# Questions on an antibody against HmoA

The target is HmoA, a heme-degrading monooxygenase from Actinomycetes.

Target sequence: MITLVNKVTVTGDLAEFERAHSAVAEFMRVQPGARRFQLLRSAEDPTVFVEVAEWESRDHHARALAAPGFYERAGVMRSLAEFERAMYDVVRTEEPSSGA

Starting antibody, heavy chain (H:) then light chain (L:), each numbered sequentially from its first residue: VH: QVQLLESGGKLVKPGGSLRLSCAASGFTSNDVSSIWIRQAPGKGLEWISYILLYVGYPIYADSLMGRFTISRDNAKNSLYLQMNSLRTEDTAVYYCARQVPKKNPGGSYAVVTDHWGQGTLVTVSS VL: DIVMTQSPLSLPVTPGEPASISCRSSQSLLDSDGKLYLEWYLQKPGQSPQLLIYLASNLYSGVPDRFSGSGSGTDFTLKISRVEAEDAGVYYCMQRFQIPYTFGGGTKVEIK

Predicted complex (target, then binder):
């Protein structure tokens, strides 16, 4: 299990970015090894997003990037924003205490 | 000037092993995917390898029943094809090729296989 | 695997005349993005293949505009409006819809 954290700074039209991102997300969520995806928007700057994507492995994520159709969808999205990507291993997950 | 140059093709006996090299020049390989394709004598083209894909995390794909392995050396700007347990039907000219993103004039995007090497001949015979 | 079937297998052409090559896939190459994932290649005698057309109808940079591609679903056509001597060789279609990528058997264009 690995986690991709992708900081996105939108430089183009925001509505176009959101549509382009949605098309890429639809493609990626059906790829082998895709898990939970979240797109977060900064409370302070509406042009800044963070994507948090969980993948079964680095190999699954890499194969999804290689899948036919990825670049054809992602090219528009990447033209509208700057991306800073990093991969993380989960060190620890803490569950909230039950208040019951 | 973009160039891809394959090397290492030779005569090998069945059951043997061989490593092919593809030297790239005139572009930065970090932004491209690379593939291997072969053509048996007098036959059509056969795509034989998985695409090595994302910057920083090379994927080694097996093809042809786990006998072939692709690898990449970014420092040497080179792609390799390791072939094991060779059979006579593996006799072919082996090409390396690159795949790159392309922005179309209308703003849409594609991936194209825009450059092929000249090929290197592998002959598998007793 | 997606089977790619080309016709004709051989196509003799008089210089200046049009030429048409057909390619059929065993399943649709139309993806959810509305694009047709088919490519055309030319392999001239003694040379490696070169890309002509991508996404069924897009002319690759530097390819003469006498070449055009069209198609829908499973049926694709490459046309050459006026064949020139340099167009001789074997033409291949290839699907890039799913791995493994597969090629048609080729169409040999010969100049009469």
């Amino acid at each position: 299990m690995i986690t991709l954290v992708n900081k996105v700074t939108v430089t183009g039209d925001l509505a176009e970015f959101e549509r382009a991102h949605s098309a890429v997300a639809e493609f990626m969520r059906v790829q082998p090894g895709a898990r939970r995806f979240q797109l977060l928007r900064s409370a302070e700057d509406p042009t800044v997003f963070v994507e948090v994507a969980e993948w079964e492995s680095r190999d699954h994520h890499a194969r999804a990037l290689a899948a036919p159709g990825f670049y054809e969808r992602a090219g528009v999205m990447r033209s509208l924003a700057e991306f800073e990507r990093a991969m993380y291993d989960v060190v620890r997950t803490e569950e909230p205490s039950s208040g019951a | 000037q973009v160039q891809l140059l394959e090397s290492g093709g030779k005569l090998v006996k069945p059951g043997g092993s061989l490593r092919l090299s593809c030297a790239a020049s005139g572009f930065t390989s970090n932004d491209v995917s690379s593939i291997w394709i072969r053509q048996a004598p007098g036959k059509g083209l056969e795509w034989i390898s998985y695409i090595l894909l994302y910057v920083g995390y090379p994927i080694y794909a097996d093809s042809l029943m786990g006998r072939f392995t692709i690898s990449r050396d970014n420092a040497k700007n080179s792609l390799y094809l390791q072939m094991n347990s060779l059979r006579t039907e593996d006799t072919a000219v082996y090409y390396c090729a690159r795949q790159v993103p392309k922005k179309n004039p209308g703003g849409s995007y594609a991936v194209v296989t825009d450059h092929w090497g000249q090929g290197t001949l592998v002959t598998v015979s007793s | 695997d997606i089977v790619m079937t080309q016709s004709p297998l051989s196509l003799p052409v008089t210089p200046g005349e049009p030429a048409s090559i057909s390619c059929r896939s065993s399943q649709s190459l139309l993806d959810s993005d509305g694009k047709l994932y088919l490519e055309w290649y030319l392999q001239k005698p003694g040379q490696s293949p070169q890309l002509l057309i991508y996404l069924a109808s897009n002319l690759y940079s530097g390819v003469p505009d006498r070449f055009s591609g069209s198609g829908s679903g499973t049926d694709f056509t490459l046309k050459i409006s006026r064949v020139e001597a340099e167009d001789a060789g074997v033409y291949y279609c290839m699907q890039r819809f799913q791995i493994p990528y597969t090629f048609g058997g080729g169409t040999k264009v010969e100049i009469k």

Everything said here about structures and effects comes from a computed model; it is likely, but nobody has verified it by experiment.

## Trial 1: H:Leu53 to Ile with L:Arg96 to Leu

In the starting design, H:Leu53 in CDR-H2 has no steady contact with the target. L:Arg96 in CDR-L3 forms a salt bridge with the target's Glu72. Say whether swapping H:Leu53 to Ile and L:Arg96 to Leu together raises binding.

Prediction: It doesn't; the pair is expected to lower it, and the starting design remains the running best. The model places neither new side chain with confidence, so their contacts can't be read. A likely reason is that leucine has no charge with which to answer Glu72, though the trial doesn't separate the two swaps.

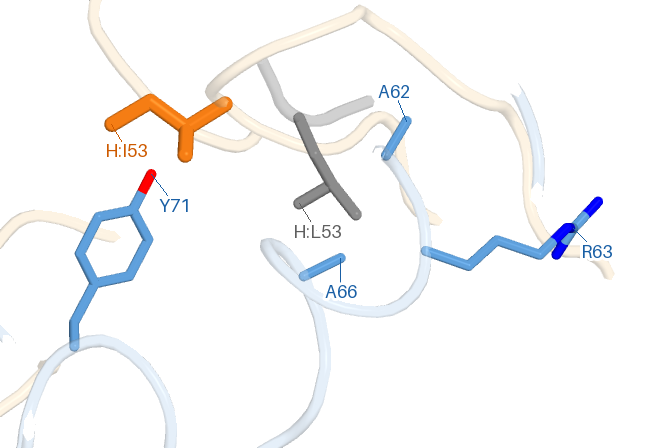
H:Leu53 to Ile, with the old side chain in gray, the new one in orange and the target's Ala62, Arg63, Ala66 and Tyr71 in blue, the variant laid onto the earlier design's pose. The close-ups each come from a single predicted structure, whose polar contacts are dashed; some don't hold up in repeat predictions, and the text doesn't count them.

## Trial 2: H:Tyr50 to Ile with H:Tyr54 to Leu

Both positions are in CDR-H2. In the running best, H:Tyr50 only grazes the target's Arg63, while H:Tyr54 rests against Leu65 and Arg85. Could swapping H:Tyr50 to Ile and H:Tyr54 to Leu weaken the interaction with the target?

Prediction: Yes, the two together likely weaken it, and the running best stays. Neither new side chain gets a trustworthy position in the model. Isoleucine and leucine both lack tyrosine's ring and hydroxyl, which may leave the target's arginines with poorer partners. Which swap matters more is unknown.

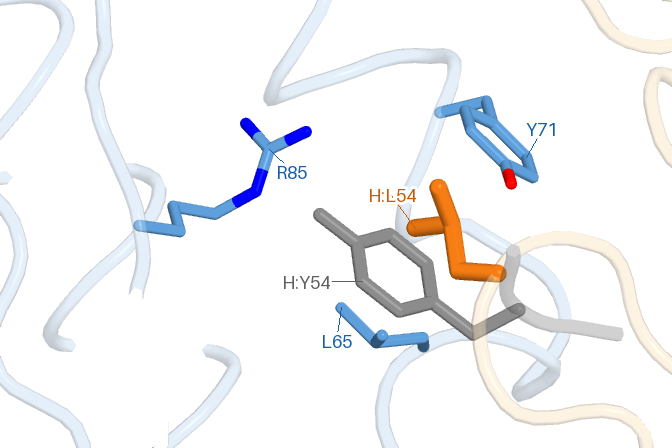
H:Tyr54 to Leu beside the target's Leu65, Tyr71 and Arg85, with the variant laid onto the earlier design's pose.

## Trial 3: L:Tyr37 to Trp

L:Tyr37 in CDR-L1 sits against the target's Gly69 and Glu72. I'm worried that swapping it to Trp, a larger aromatic, might wreck binding. Should I be?

Prediction: No, it seems to leave binding alone, and the running best is kept. L:Trp37 moves onto the target's Pro68, and the whole modelled pose shifts. H:Leu53 now meets Tyr71, and H:Tyr54 trades Leu65 for Ala74 and Gly75, while H:Tyr109 lets go of Gly75 and Val76. The level result may reflect these gains and losses offsetting each other, with an aromatic ring kept at position 37.

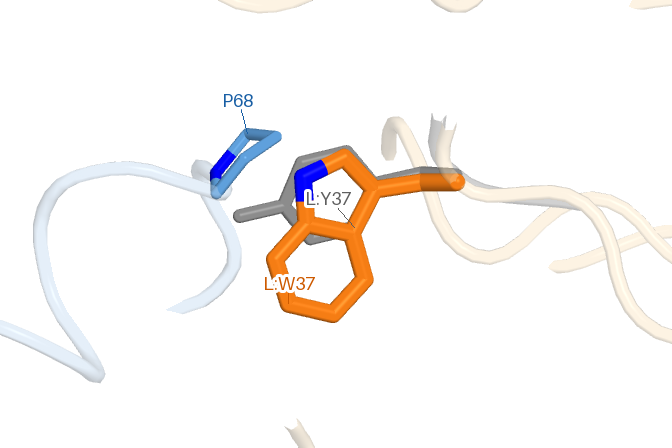
L:Tyr37 to Trp beside the target's Pro68, with the old binder laid onto the new pose.

## Trial 4: H:Tyr109 to Val

H:Tyr109 in CDR-H3 lies on the target's Gly75 and Val76. Is the variant with H:Tyr109 swapped to Val predicted to be the better binder here?

Prediction: No, it is predicted to be comparable, so the running best doesn't change. H:Val109 still touches Gly75 but no longer Val76. The smaller side chain covers less, yet it is nonpolar, which probably suits this patch well enough.

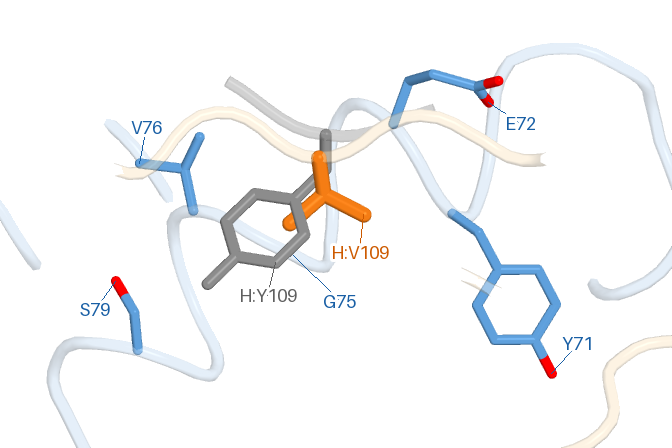
H:Tyr109 to Val near the target's Tyr71, Glu72, Gly75, Val76 and Ser79.

## Trial 5: H:Tyr57 to Gly with H:Tyr109 to Leu

H:Tyr57 in CDR-H2 rests on the target's Arg58 and Met87, and H:Tyr109 in CDR-H3 on Gly75 and Val76. Tighter or looser binding after swapping H:Tyr57 to Gly and H:Tyr109 to Leu?

Prediction: Looser, so the running best stands. The model can't settle either new residue. Glycine has no side chain to replace what H:Tyr57 offered, which is a plausible source of the loss, but the leucine could contribute too.

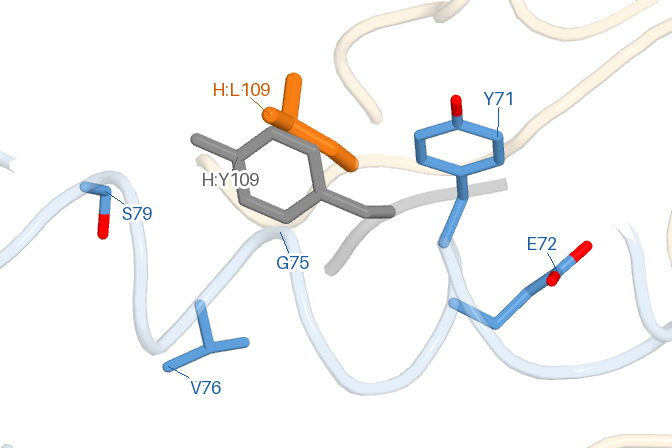
H:Tyr109 to Leu near the target's Tyr71, Glu72, Gly75, Val76 and Ser79, with the variant laid onto the earlier design's pose.

## Trial 6: L:Asp33 to Lys

L:Asp33 in CDR-L1 packs against the target's Arg73 and forms a salt bridge with it. Say whether swapping it to Lys raises binding.

Prediction: It doesn't; it is expected to lower it, and the running best is unchanged. L:Lys33 has no reliable placement, so no new contact can be claimed. The likely reason is charge: an attraction to Arg73 is replaced by a second positive group that would repel it.

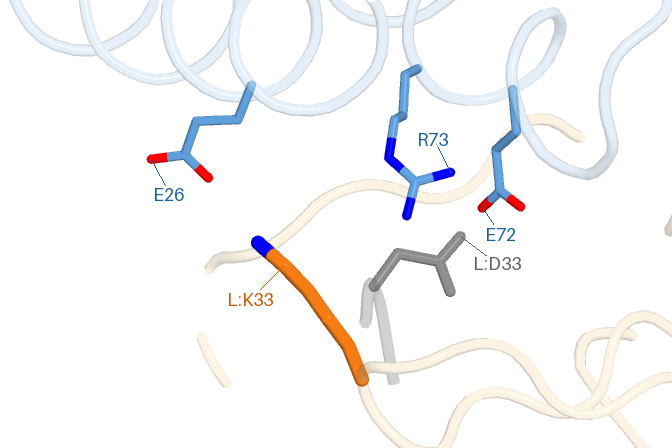
L:Asp33 to Lys near the target's Glu26, Glu72 and Arg73.

## Trial 7: H:Ile59 to Asn

H:Ile59 in CDR-H2 sits on the target's Ala62 and Arg63. Could swapping it to Asn weaken the interaction with the target?

Prediction: Yes, it likely weakens it, and the running best carries on. Where H:Asn59 would settle is unclear in the model. Asparagine is polar, so it is probably a poorer match than isoleucine for a surface that includes Ala62.

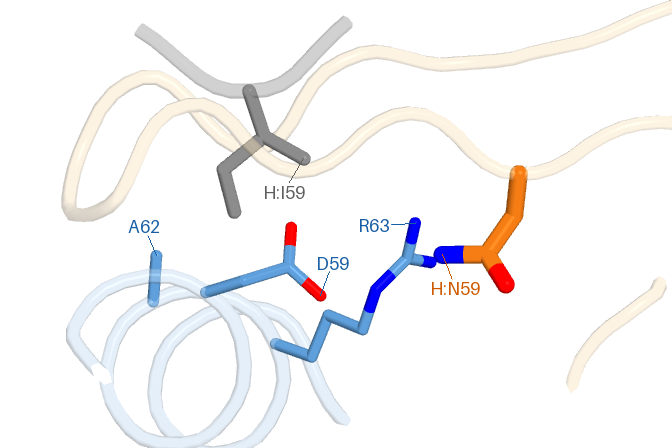
H:Ile59 to Asn beside the target's Asp59, Ala62 and Arg63, with the variant laid onto the earlier design's pose.

## Trial 8: H:Ala110 to Val with L:Phe97 to Ile

H:Ala110 in CDR-H3 makes only slight contact with the target's Glu72, and L:Phe97 in CDR-L3 only slight contact with Pro68. I'm worried that swapping H:Ala110 to Val and L:Phe97 to Ile might wreck binding. Should I be?

Prediction: Yes, binding is predicted to worsen, and the running best is retained. Neither new side chain is placed with confidence. With so little contact at either position beforehand, the interface doesn't explain the loss, and the trial can't say which swap is responsible.

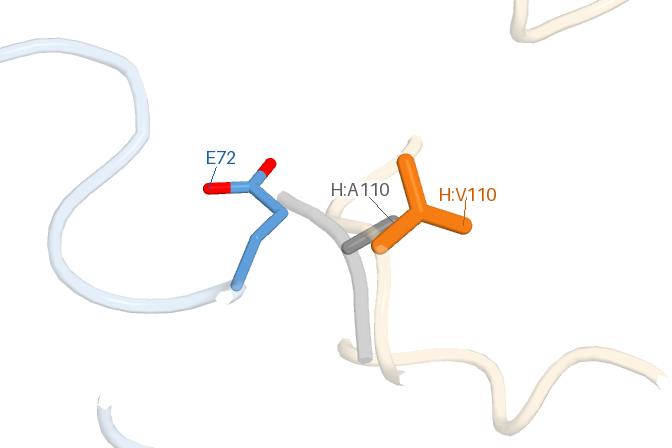
H:Ala110 to Val beside the target's Glu72.

## Trial 9: H:Tyr57 to Lys with H:Tyr109 to Asn

These are the two tyrosines from trial 5, with H:Tyr57 on the target's Arg58 and Met87 and H:Tyr109 on Gly75 and Val76. Is the variant with H:Tyr57 swapped to Lys and H:Tyr109 to Asn predicted to be the better binder here?

Prediction: No, it is predicted to be worse, and the running best holds. The model offers no dependable position for either residue. Lysine would bring positive charge close to Arg58, and asparagine would set a polar group against Gly75 and Val76. Either could hurt, and the pair leaves the question open.

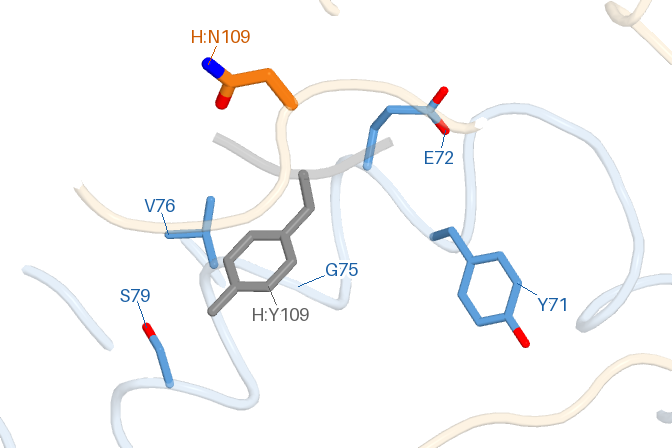
H:Tyr109 to Asn near the target's Tyr71, Glu72, Gly75, Val76 and Ser79.

## Trial 10: L:Lys35 to Tyr

The side chain of L:Lys35, in CDR-L1, hydrogen-bonds to the backbone of the target's Glu72 and packs against that residue. Tighter or looser binding after swapping it to Tyr?

Prediction: Looser, and the running best remains in place. L:Tyr35 can't be located with any certainty. Tyrosine lacks lysine's positive charge, which probably suits the neighborhood of an acidic residue such as Glu72.

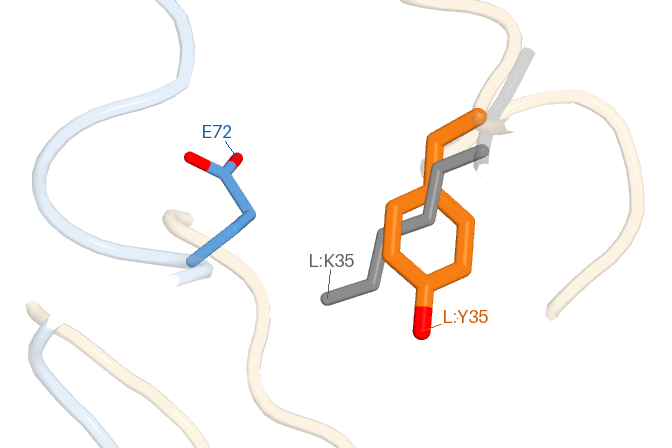
L:Lys35 to Tyr beside the target's Glu72.

## Trial 11: H:Pro101 to Leu

H:Pro101 in CDR-H3 has no steady contact with the target. Say whether swapping it to Leu raises binding.

Prediction: It does, by a plain margin, and the design with H:Leu101 becomes the running best. The new side chain packs on the target's Tyr71. Elsewhere, H:Tyr57 picks up Asp59 while H:Ile59 gives up Ala62. The gain probably comes from leucine's nonpolar side chain meeting the aromatic Tyr71, which proline did not reach.

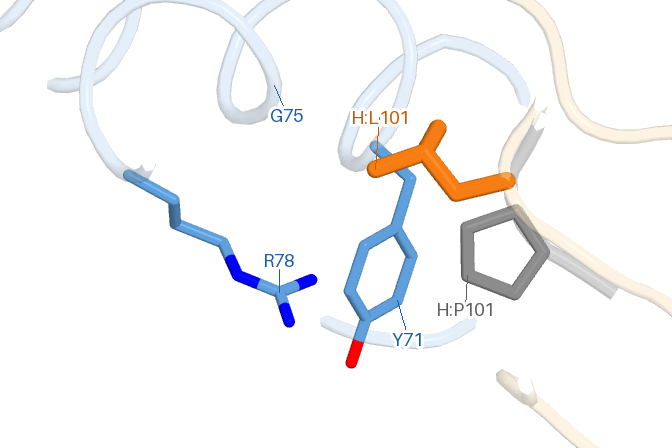
H:Pro101 to Leu near the target's Tyr71, Gly75 and Arg78.

## Trial 12: H:Tyr109 to Lys

From here H:Leu101 is part of the design being edited. H:Tyr109 still rests on the target's Gly75 and Val76. Could swapping it to Lys weaken the interaction with the target?

Prediction: Yes, it likely weakens it by a large margin, so the running best keeps H:Tyr109. The lysine has no clear resting place in the model. A charged group is a poor match for Gly75 and Val76, which have no charge to pair with it, and that is the probable cause.

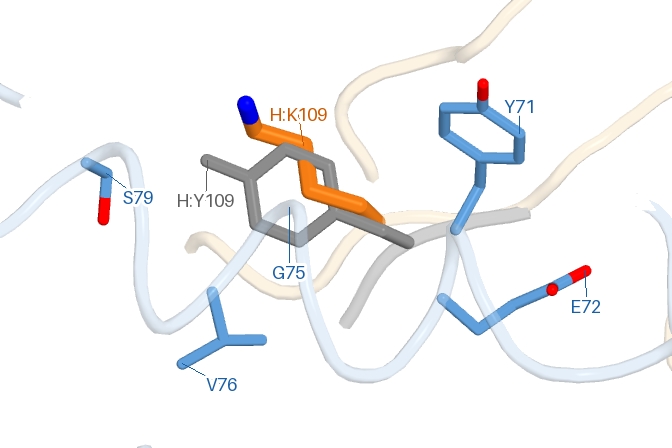
H:Tyr109 to Lys near the target's Tyr71, Glu72, Gly75, Val76 and Ser79.

## Trial 13: L:Ser32 to Glu

L:Ser32 in CDR-L1 hydrogen-bonds to the target's Arg73. I'm worried that swapping it to Glu might wreck binding. Should I be?

Prediction: No, it seems to leave binding alone, and the running best keeps its serine. L:Glu32 makes only glancing contact with Arg73. Its negative charge is at least compatible with an arginine, which may make up for the lost hydrogen bond.

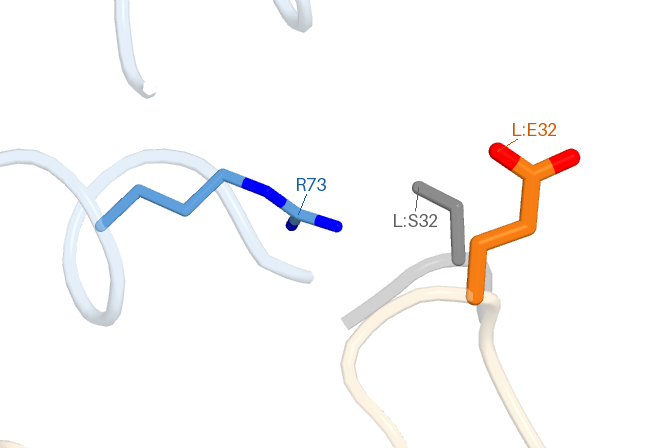
L:Ser32 to Glu beside the target's Arg73.

## Trial 14: H:Tyr57 to His

In the running best, H:Tyr57 touches the target's Arg58, Asp59 and Ala62. Is the variant with H:Tyr57 swapped to His predicted to be the better binder here?

Prediction: No, it is predicted to be comparable, so H:Tyr57 stays in the running best. H:His57 keeps Asp59 and Ala62, adds a hydrogen bond to Asp59 and loses Arg58. Histidine is also aromatic and can hydrogen-bond, which may be why so little changes.

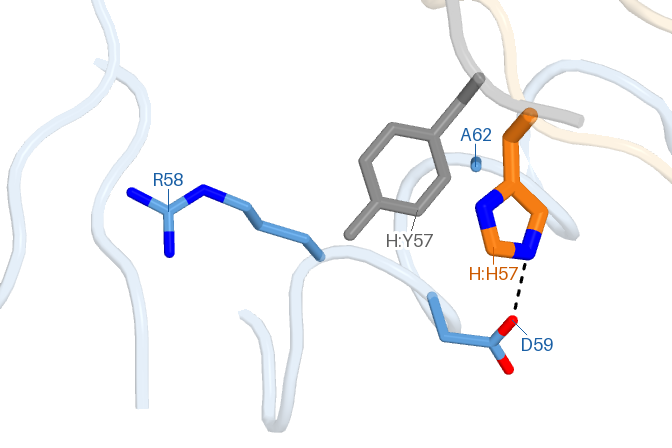
H:Tyr57 to His beside the target's Arg58, Asp59 and Ala62.

## Trial 15: H:Tyr54 to Glu with H:Ser108 to Glu

In the running best, H:Tyr54 in CDR-H2 packs on the target's Arg85, and H:Ser108 in CDR-H3 has no steady contact. Tighter or looser binding after swapping both to Glu?

Prediction: Tighter, by a large margin, and this design becomes the running best. H:Glu54 forms salt bridges with Arg78 and Arg85, hydrogen-bonds to Tyr71 and packs on Leu65 and Arg85. H:Glu108 still has no steady contact, while H:Tyr109 adds Glu72. An acid facing two arginines is the likeliest reason, but the swaps were never tried apart, so a share for H:Glu108 can't be excluded.

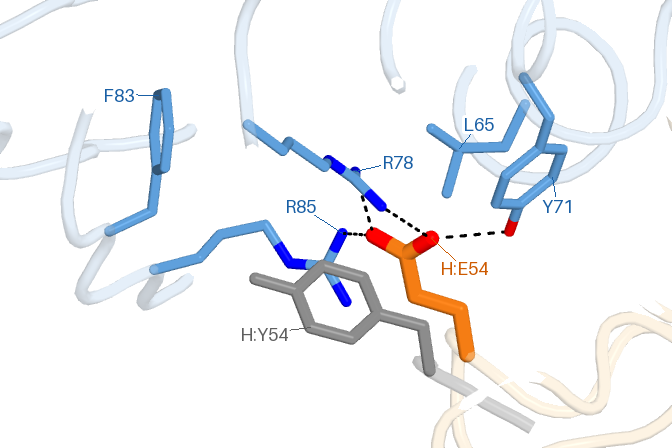
H:Tyr54 to Glu near the target's Leu65, Tyr71, Arg78, Phe83 and Arg85.

## Which design comes out on top?

Prediction: The one from trial 15, carrying H:Pro101 to Leu, H:Tyr54 to Glu and H:Ser108 to Glu. It is predicted to bind far better than the starting antibody.

Final antibody, heavy chain then light chain: VH: QVQLLESGGKLVKPGGSLRLSCAASGFTSNDVSSIWIRQAPGKGLEWISYILLEVGYPIYADSLMGRFTISRDNAKNSLYLQMNSLRTEDTAVYYCARQVLKKNPGGEYAVVTDHWGQGTLVTVSS VL: DIVMTQSPLSLPVTPGEPASISCRSSQSLLDSDGKLYLEWYLQKPGQSPQLLIYLASNLYSGVPDRFSGSGSGTDFTLKISRVEAEDAGVYYCMQRFQIPYTFGGGTKVEIK

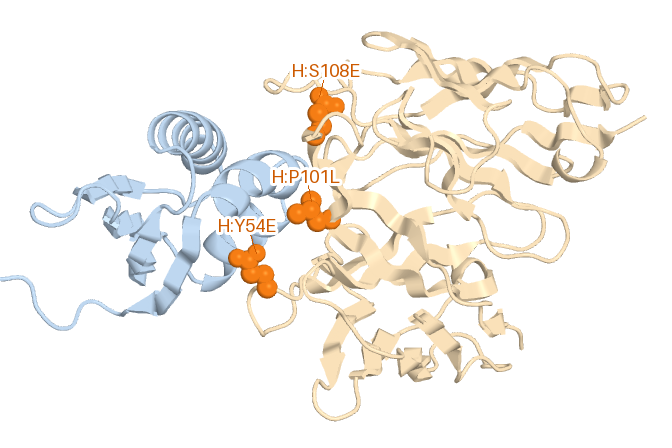
The whole final complex, with the target in pale blue, the binder in pale orange and the side chains that differ from the start as orange spheres.

## What does this target want from a binder?

Charge that answers charge, first of all. The predictions favor an acid at H:54, facing the target's Arg78 and Arg85, though that evidence comes from a paired trial. They favor an acid at L:33 against Arg73, where lysine alone is expected to cost binding. L:32, beside the same arginine, seems to accept either serine or glutamate. Around the target's Glu72 the preference is for basic residues: lysine at L:35, and probably arginine at L:96, whose loss was tested only alongside another swap.

Where does it want nonpolar or aromatic side chains? At H:101, leucine covering Tyr71 is favored over proline. At H:109, by Gly75 and Val76, tyrosine and valine look interchangeable and lysine looks very poor. Leucine and asparagine there appeared only in losing pairs, so their own effects are unclear. At H:59, isoleucine is preferred to asparagine. At L:37, either tyrosine or tryptophan should serve. At H:57, tyrosine and histidine look equivalent, while glycine and lysine are doubtful, again from pairs.

What is best avoided? The predictions disfavor positive charge next to Arg73 and a charged side chain against Gly75 and Val76. They also advise caution at H:110 and L:97, where a paired change is expected to hurt for reasons the contacts don't reveal.